Student: How does an antibody grip a mostly helical surface where greasy side chains lie among charged and polar ones? The target is a type III secretion system chaperone from Citrobacter, and the binder is an antibody Fv.

Target: MKYINSINMLLSDLGKYIDCKDLTLNNNGSTFVFLSDMLFSFILSDEDENYQRELICIIHIAPLPKRNDEISRNLLIQLLQGNHAWSNTGGGILGFDDQTGFICLSLRLNPLQQTTEIFSAKIARLYQIASEYKSRLAVENSTAVTHY

Starting Fv: VH: DVQLQESGPSLVKPSQTLSLTCSVTGDSIPRGDLSWIRKFPGNRLEYMGYVLFGVLIYYNPSLKSRISITRDTSKNQYYLDLNSVTTEDTATYYCANYLGEYWGQGTLVTVSA VL: DIVLTQSPATLSVTPGNSVSLSCRASQSVWSSLHWYQQKSHESPRLLIKAASILLSGIPSRFSGSGSGTDFTLSINSVETEDFGMYFCQQSNNDPYTFGGGTKLEIK

This is the structural model for those sequences.
């Protein structure tokens, strides 16, 4: 109850900046919004052994490009370099979501320790970083779509 | 449809603060993402800074601590303050959304004694 | 800061001919390179984002290519309304920077 209320306050305030009315958790403890063609997911974690819960923020950046041995290897190295000591992830983690086939940037945070301003600034930073990685991953899926 | 318009003084004396307003009319800027850019005589463009989601602010280090970008969400306005101006700050000042899709008309500001 | 070097500084062309404008970055900006047009007494106009994505409402004679450090804006069959300044801009690293511009003028 207190986690849900705190998260919904944070999400409601974020919604003002991203023109998304009714940004609140659904019955399963999750919600999503599209920003600049990237899916942003917000998920209330399960309770841990200390009865603590986290908010998981996931940005789905772009699908993994079709395989080209040299390009794919360089891309994966760049993603790993970004993760190294959190040097270019804004405190988050780059990863691959096997269910969607997307490269993602995710962040875990304690919703009870966030002000609405701090939370929205963290999401804005993740958005900025995700957009940079999206530019690096650009265009490969457009050649995979056969129009004819 | 989003429309941006810069307003403020066209003449500022050296050492004073240059203050400009960007007014947003029509639709709101997506995510409140706004940038300030200036064009010097001689066609050199400089990215001064931006605000994302109305809360994440970045300033170009070339402007050091002289620059301030703020907003008033109730008036749908964004503000640029540049302190301690010199004649080298003479430029046309633009506001634009962060992605560069919508630009104001620009306002020429001359810094002269 | 990432320096963007545009060449040539001035390009004279007869309408109907095609041209290519170059932008070279001092270090990789990946695909975070954007092209603007600015005509006299007008605001900049975004033509191409992310190296190759043409904005809605921009004529299809404009195209962009490149990644990393070397980028090209191409205009097939230049029209009289295309004359003016062209700037590249990178958004890979803060501070974001612009190139020095290429002036496209009538021959």
């Amino acid at each position: 109850m207190k986690y849900i209320n705190s998260i919904n306050m944070l999400l409601s305030d974020l919604g003002k900046y991203i023109d998304c009315k009714d940004l609140t958790l659904n019955n399963n403890g999750s919600t999503f919004v599209f920003l600049s063609d990237m899916l942003f997911s917000f998920i209330l974690s399960d309770e841990d052994e200390n009865y603590q819960r986290e908010l998981i923020c996931i940005i789905h950046i772009a699908p993994l490009p079709k395989r080209n041995d040299e390009i794919s290897r360089n891309l994966l190295i760049q993603l790993l370099q970004g993760n190294h000591a959190w040097s270019n992830t804004g405190g988050g983690i780059l990863g691959f979501d096997d269910q969607t086939g997307f490269i993602c940037l995710s962040l875990r945070l304690n919703p009870l320790q966030q002000t609405t301003e701090i939370f929205s600034a963290k999401i804005a930073r993740l958005y900025q970083i995700a957009s940079e990685y999206k530019s690096r991953l650009a265009v490969e899926n457009s050649t995979a779509v056969t129009h004819y | 449809d989003v429309q941006l318009q810069e307003s403020g003084p066209s003449l500022v004396k050296p050492s004073q603060t240059l203050s400009l307003t960007c007014s947003v009319t029509g639709d709101s800027i997506p995510r409140g993402d706004l940038s300030w850019i200036r064009k010097f005589p001689g066609n050199r463009l400089e990215y001064m800074g931006y605000v994302l989601f109305g809360v994440l602010i970045y300033y170009n280090p070339s402007l050091k601590s002289r620059i301030s970008i703020t907003r008033d969400t109730s008036k749908n306005q964004y503000y640029l303050d540049l302190n301690s101006v010199t004649t080298e700050d003479t430029a046309t000042y633009y506001c634009a959304n962060y992605l560069g899709e919508y630009w104001g008309q620009g306002t020429l500001v001359t810094v002269s004694a | 800061d990432i320096v963007l070097t545009q060449s040539p500084a001035t390009l004279s062309v007869t309408p109907g001919n095609s041209v290519s404008l170059s932008c070279r970055a001092s270090q990789s900006v990946w695909s975070s390179l954007h092209w603007y047009q600015q005509k006299s007494h007008e605001s900049p106009r975004l033509l191409i984002k992310a190296a190759s994505i043409l904005l809605s409402g921009i004529p299809s004679r404009f195209s962009g290519s490149g990644s990393g450090t070397d980028f090209t804006l191409s205009i097939n069959s230049v029209e009289t309304e295309d004359f003016g300044m062209y700037f590249c801009q990178q958004s890979n690293n803060d501070p974001y920077t612009f190139g020095g511009g290429t002036k496209l003028e009538i021959k």

Tutor: It has to cover the greasy parts while giving buried polar groups a partner. All the structures here are computed, and each effect comes from comparing predicted interfaces, with nothing measured. H: and L: mark the heavy and light chains, target residues have no prefix, and numbering is sequential along each chain. Each trial is compared with the parent sequence, the best design so far.

Student: Would the L:W30D variant bind less well than the parent sequence?

Tutor: Yes, far less well, by prediction. L:Trp30 in CDR-L1 lies against Gln78 and Arg136, and with aspartate the binder has no reliable placement. An acid near arginine sounds attractive, but it probably cannot replace the broad indole surface.

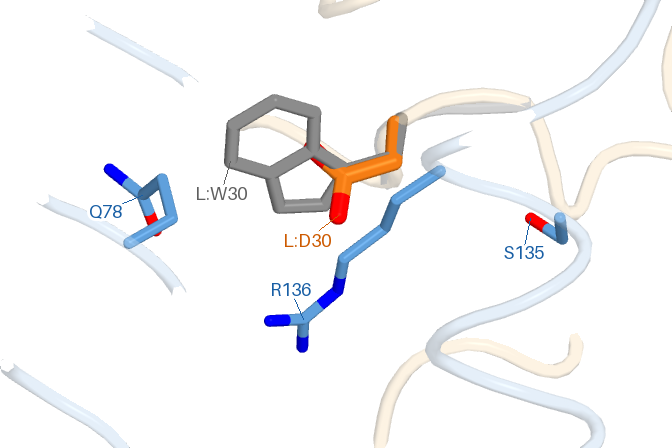
L:W30D laid onto the earlier pose near Gln78, Ser135 and Arg136, with the old side chain gray, the new one orange and target residues blue. Each close-up shows one of several predicted models, with close polar atoms joined by dashes; the discussion ignores those that don't recur across predictions.

Student: I'm tempted to drop H:D33E with H:F53Y from the panel. Would I miss a better binder?

Tutor: No, drop it; predicted binding declines sharply. H:Asp33 in CDR-H1 only grazes Tyr127, while H:Phe53 in CDR-H2 nestles among Leu14, Ile18, Ile123, Ala124 and Tyr127. The variant's pose is uncertain. A hydroxyl may be costly in that greasy pocket, though the longer acid could also contribute.

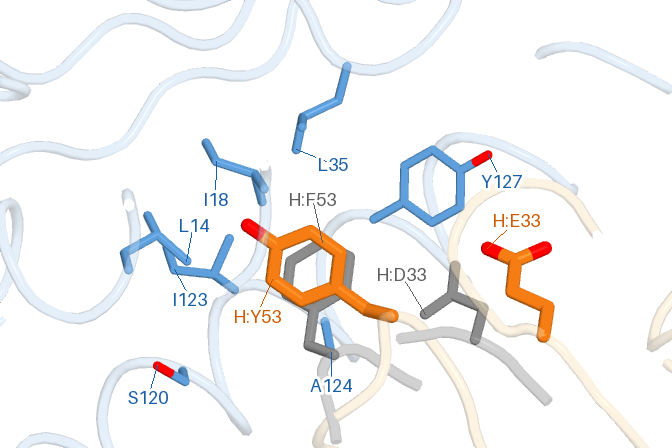
H:F53Y and H:D33E with target residues including Leu14, Ile18, Ile123 and Tyr127.

Student: Does the Fv bind better with H:R31E and H:F53Y?

Tutor: No, it is predicted to be far worse. H:Arg31 in CDR-H1 hydrogen-bonds to Ser36 and leans on Tyr127; with its charge reversed and the pocket ring altered, no convincing complex emerges. H:Tyr53 is common to both failed pairs, which makes it suspect, but it is never tested alone.

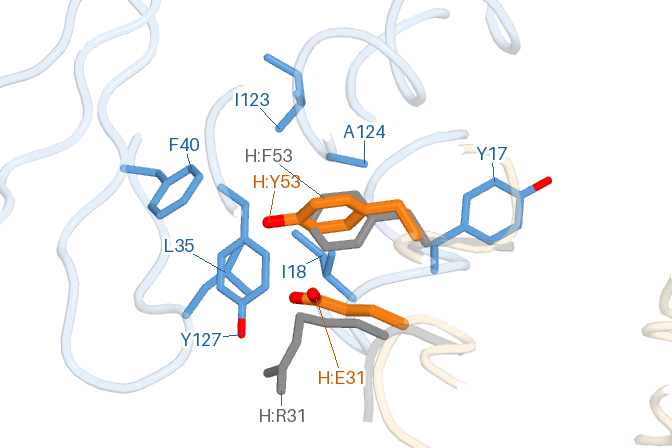
H:F53Y and H:R31E laid onto the earlier pose near Tyr17, Ile18, Leu35 and Tyr127.

Student: Would H:V55I bind less well than the parent sequence?

Tutor: Yes, expected binding falls steeply. H:Val55 in CDR-H2 fits against Tyr17, Ser120 and Ala121, and isoleucine leaves the docking unresolved. Small target side chains let a binder come close to the helix, so there may be no room for another carbon.

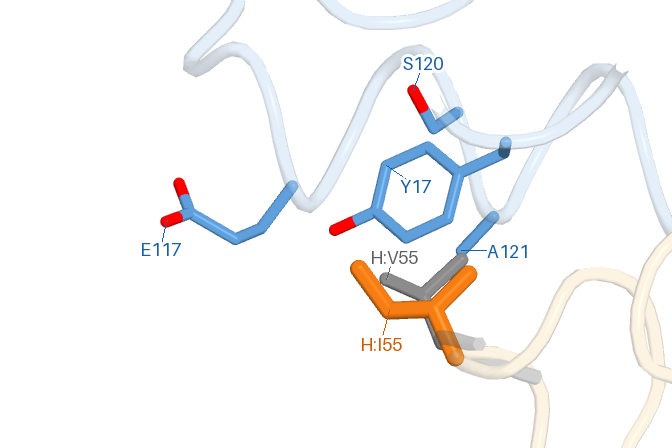
H:V55I with Tyr17, Glu117, Ser120 and Ala121.

Student: If I drop H:L56Y with L:V29I, do I miss a better binder?

Tutor: Yes, keep it; it is predicted to bind better and becomes the parent sequence. H:Leu56 in CDR-H2 touches Ala124 and Arg125. Tyrosine rests on Ala121 and Arg125 and hydrogen-bonds to that arginine, a sensible match for a partly greasy, partly polar side chain. Position L:29 in CDR-L1 makes no lasting contact either way, so tyrosine is the likelier cause, though it isn't isolated.

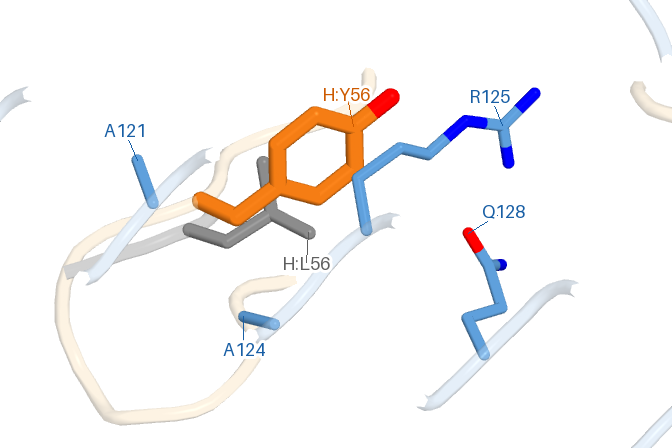
H:L56Y with Ala121, Ala124, Arg125 and Gln128.

Student: Is binding better with L:N92S?

Tutor: Yes, better in the prediction, and it is carried forward. L:Asn92 in CDR-L3 hydrogen-bonds to Arg136, whereas serine merely brushes Glu132 and Arg136. Meanwhile L:Ser32 gains a hydrogen bond to Glu132. Perhaps the smaller residue lets the neighbouring loop settle differently; its own contacts don't explain the gain.

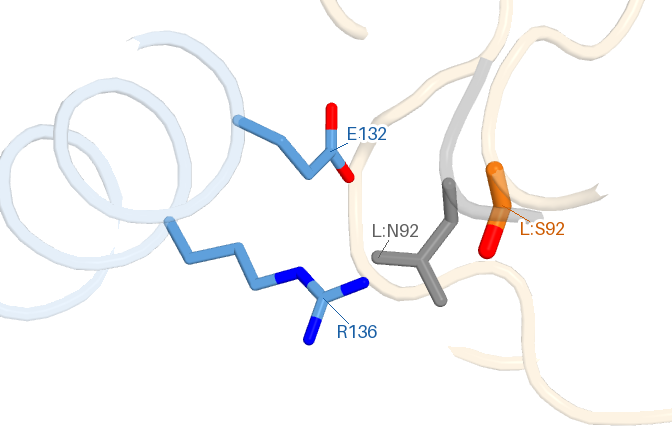
L:N92S with Glu132 and Arg136.

Student: Would a variant with H:G32N, L:S92N and L:D94R bind less well?

Tutor: No, it is predicted to bind better, and it becomes the parent sequence. H:Gly32 in CDR-H1 has no steady contact, but asparagine lies against Tyr17 and bonds to its backbone through both main chain and side chain. The restored L:Asn92 does the same kind of double duty with Arg136. In CDR-L3, L:Asp94 hardly reaches Arg125, while the longer arginine lies along Gln128 and hydrogen-bonds to it.

Nearby, L:Ser32 trades Glu132 for the Arg136 backbone, H:Tyr56 shifts from Ala121 to Ala124, and H:Tyr98 swaps a Gln128 hydrogen bond for contact with Tyr127. The credit belongs to the set.

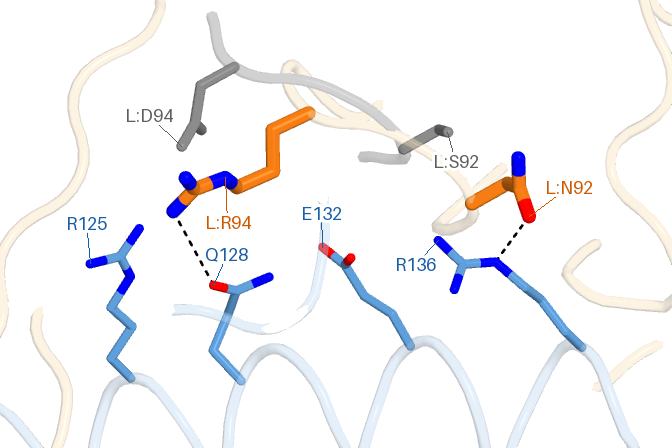
L:S92N and L:D94R with Arg125, Gln128, Glu132 and Arg136.

Student: Suppose I leave out H:Y98F with L:L55E. Am I missing an improvement?

Tutor: No, predicted binding is about the same, so the parent sequence stays. In CDR-H3, phenylalanine keeps the Tyr127 contact of H:Tyr98 and also touches Gln128, while L:Tyr96 gains a hydrogen bond to Gln128. The hydroxyl at H:98 appears dispensable. Position L:55 in CDR-L2 stays clear of the target with either residue.

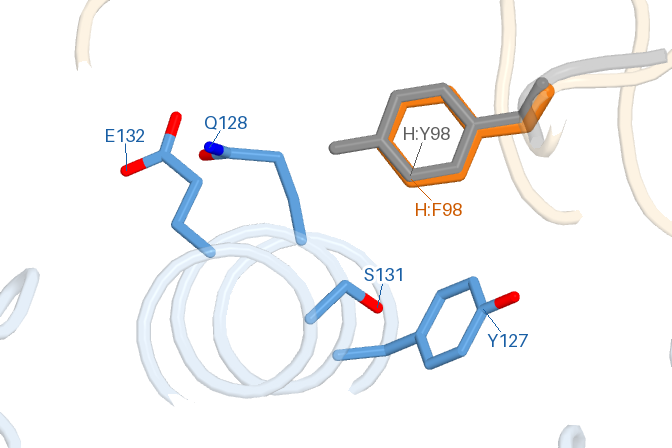
H:Y98F with Tyr127, Gln128, Ser131 and Glu132.

Student: Does it bind better with H:Y98F, L:N92D and L:R94D?

Tutor: No, the computed result is far worse, with no dependable pose. Since H:Phe98 is tolerated in the previous trial, suspicion falls on the acids. They replace the residues bonding to Arg136 and Gln128, and put two negative charges near Glu132, which may repel them.

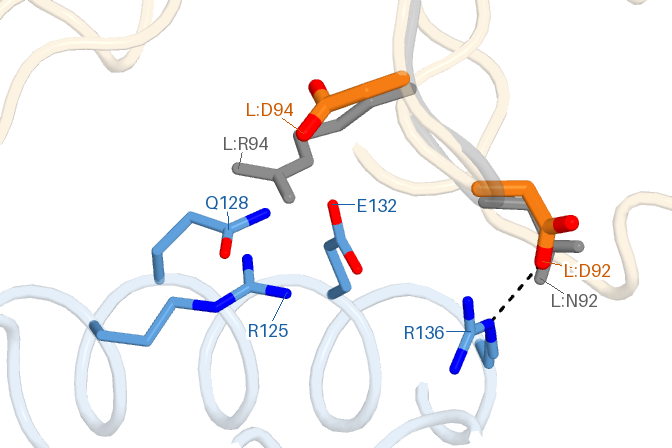
L:N92D and L:R94D with Arg125, Gln128, Glu132 and Arg136.

Student: Would H:F53L bind less well than the parent sequence?

Tutor: Yes, less well, as modelled. H:Phe53 now touches Leu14, Tyr17, Ile18, Leu35, Ile123, Ala124 and Tyr127. Leucine retains only Leu35, Ile123 and Ala124. Being hydrophobic is apparently not enough; the ring seems needed to span the pocket.

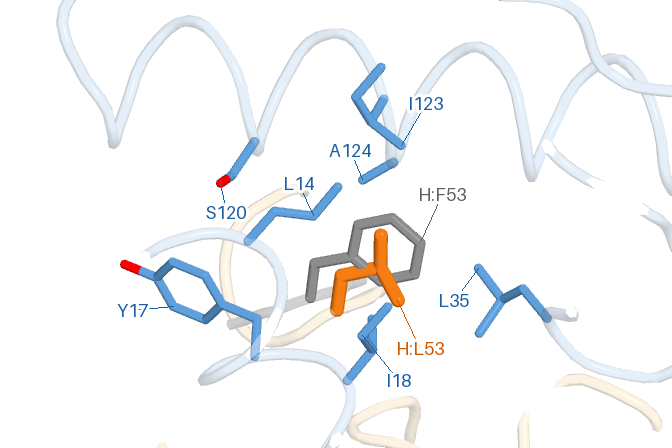
H:F53L with target residues including Leu14, Tyr17, Ile18, Leu35 and Ile123.

Student: I'm inclined to drop H:L52H. Would that cost me a better binder?

Tutor: No, drop it; predicted binding suffers badly. H:Leu52 in CDR-H2 sits against Ala124, Tyr127 and Gln128, and with histidine no trustworthy arrangement appears. A flat, polar ring probably fits poorly there and may be buried without a hydrogen-bond partner.

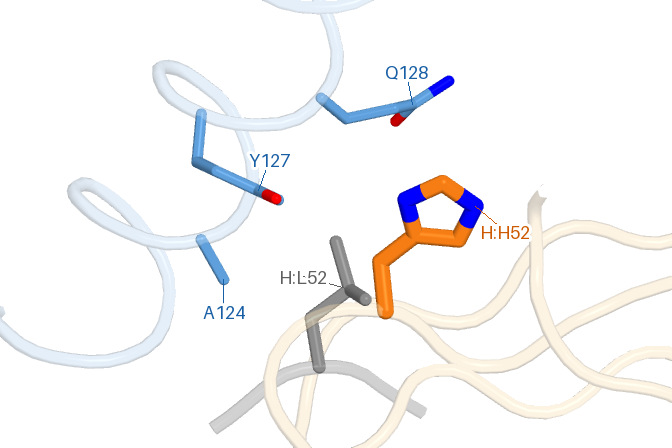
H:L52H with Ala124, Tyr127 and Gln128.

Student: Do H:R31I, L:S52H and L:N92I together improve binding?

Tutor: No, they are predicted to make it far worse, and the pose becomes unclear. Isoleucine side chains cannot supply the hydrogen bonds that H:Arg31 makes to Ser36 or L:Asn92 makes to Arg136. L:Ser52 in CDR-L2 has no regular contact to lose. The blame can't be assigned, especially as serine does well earlier at L:92 without that bond.

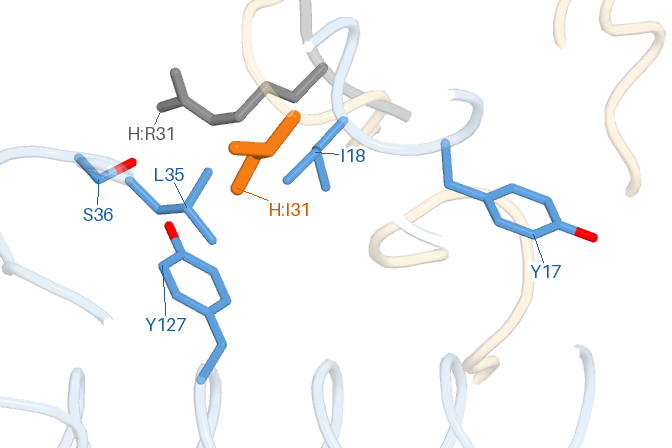
H:R31I with Tyr17, Ile18, Leu35, Ser36 and Tyr127.

Student: Would L:R94E bind less well than the parent sequence?

Tutor: Yes, much less well, according to the prediction. It removes the arginine that rests on and bonds to Gln128, and the binder finds no clear seat. Repulsion from Glu132 is plausible, but earlier parent sequences dock with aspartate here, so negative charge alone is an incomplete explanation. Glutamate's longer reach or the changed neighbours may matter.

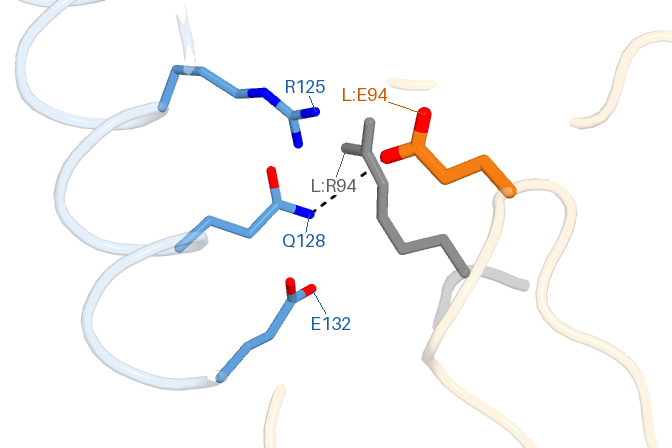
L:R94E with Arg125, Gln128 and Glu132.

Student: Would I overlook a better binder by dropping L:H34V?

Tutor: No, expected binding declines. L:His34 in CDR-L1 just skims Ser135, and valine loses that touch. So faint a contact hardly explains the result; histidine may help support the surrounding loops.

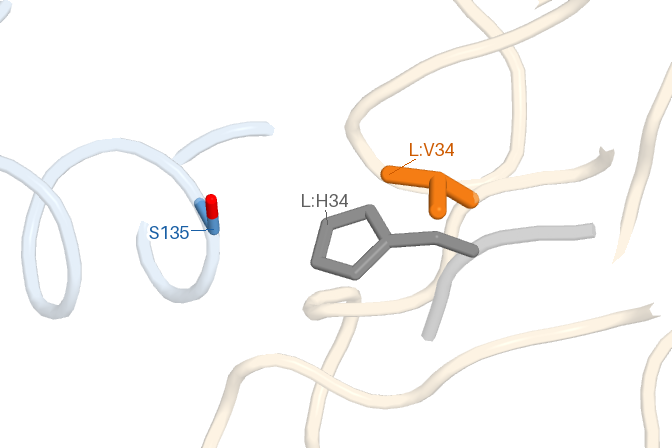
L:H34V with Ser135.

Student: Does the Fv bind better with H:Y56R and H:Y98H?

Tutor: No, far worse in the prediction, without a credible pose. H:Tyr56 covers Ala124 and Arg125, so arginine there would face a like charge. Histidine at H:98 offers Tyr127 a smaller, more polar ring than tyrosine or phenylalanine does. Either could be responsible.

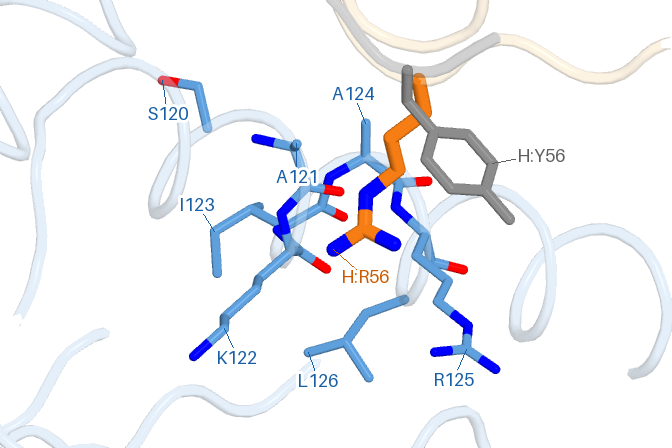
H:Y56R laid onto the earlier pose near Ala121, Lys122, Ala124 and Arg125.

Student: Would L:S52W bind less well than the parent sequence?

Tutor: No, it is predicted to bind about as well, and it isn't carried forward. Unlike serine, tryptophan reaches Ala138 and Val139 and hydrogen-bonds to the Ala138 backbone. Elsewhere, H:Asn32 picks up Ile18 but loses its side-chain bond to the Tyr17 backbone. The changes may cancel, or contacts at this edge may be worth little.

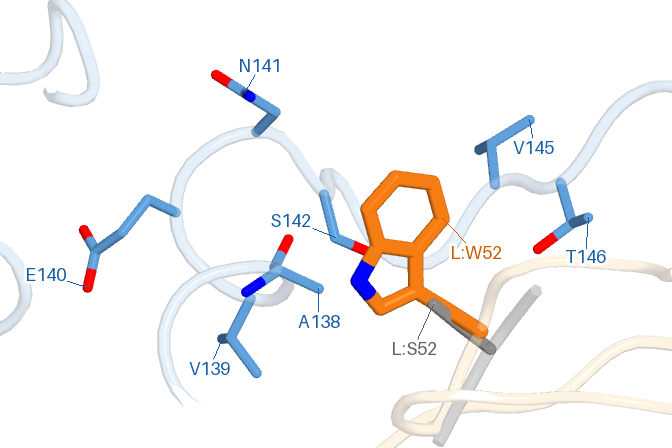
L:S52W with target residues including Ala138, Val139 and Glu140.

Student: Which design comes out best overall?

Tutor: The one from the seventh trial, which differs from the start by the mutations H:G32N, H:L56Y, L:V29I and L:D94R. It is predicted to bind far better than the starting Fv, though its modelled interface is only moderately certain.

Final Fv: VH: DVQLQESGPSLVKPSQTLSLTCSVTGDSIPRNDLSWIRKFPGNRLEYMGYVLFGVYIYYNPSLKSRISITRDTSKNQYYLDLNSVTTEDTATYYCANYLGEYWGQGTLVTVSA VL: DIVLTQSPATLSVTPGNSVSLSCRASQSIWSSLHWYQQKSHESPRLLIKAASILLSGIPSRFSGSGSGTDFTLSINSVETEDFGMYFCQQSNNRPYTFGGGTKLEIK

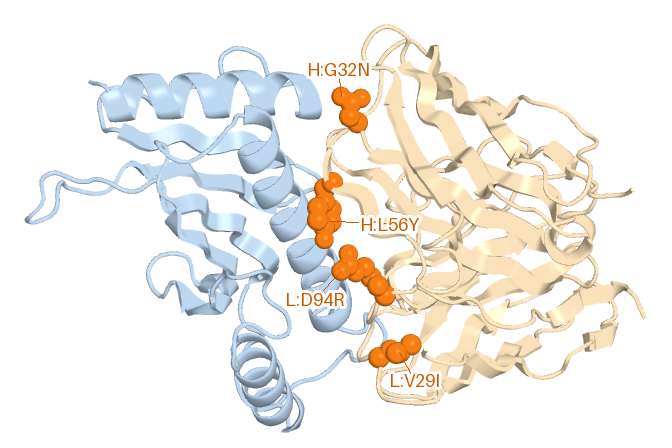
The final complex, with the target pale blue, the binder pale orange and side chains that differ from the start as orange spheres.

Student: So what does this target want from a binder?

Tutor: The predictions favor a closely fitted hydrophobic core in CDR-H2: H:Phe53 filling the pocket around Leu14, Ile18 and Ile123, H:Leu52 against Ala124 and Tyr127, and a compact H:Val55 by Ser120 and Ala121. Around it they favor broad rings, with H:Tyr56 on Arg125, tyrosine or phenylalanine at H:98 on Tyr127, and L:Trp30 by Gln78 and Arg136.

The favored polar partners are H:Arg31 for Ser36, H:Asn32 for the Tyr17 backbone, L:Arg94 for Gln128, and asparagine at L:92 for Arg136, though serine also serves at L:92 in an earlier background.

They argue against acids replacing L:Trp30 or L:Arg94, histidine at H:52, leucine at H:53, extra bulk at H:55 and valine at L:34. Tyrosine at H:53, arginine at H:56, histidine at H:98, and glutamate or isoleucine at H:31 also look risky, as do aspartate and isoleucine at L:92, but that evidence comes only from combined mutations.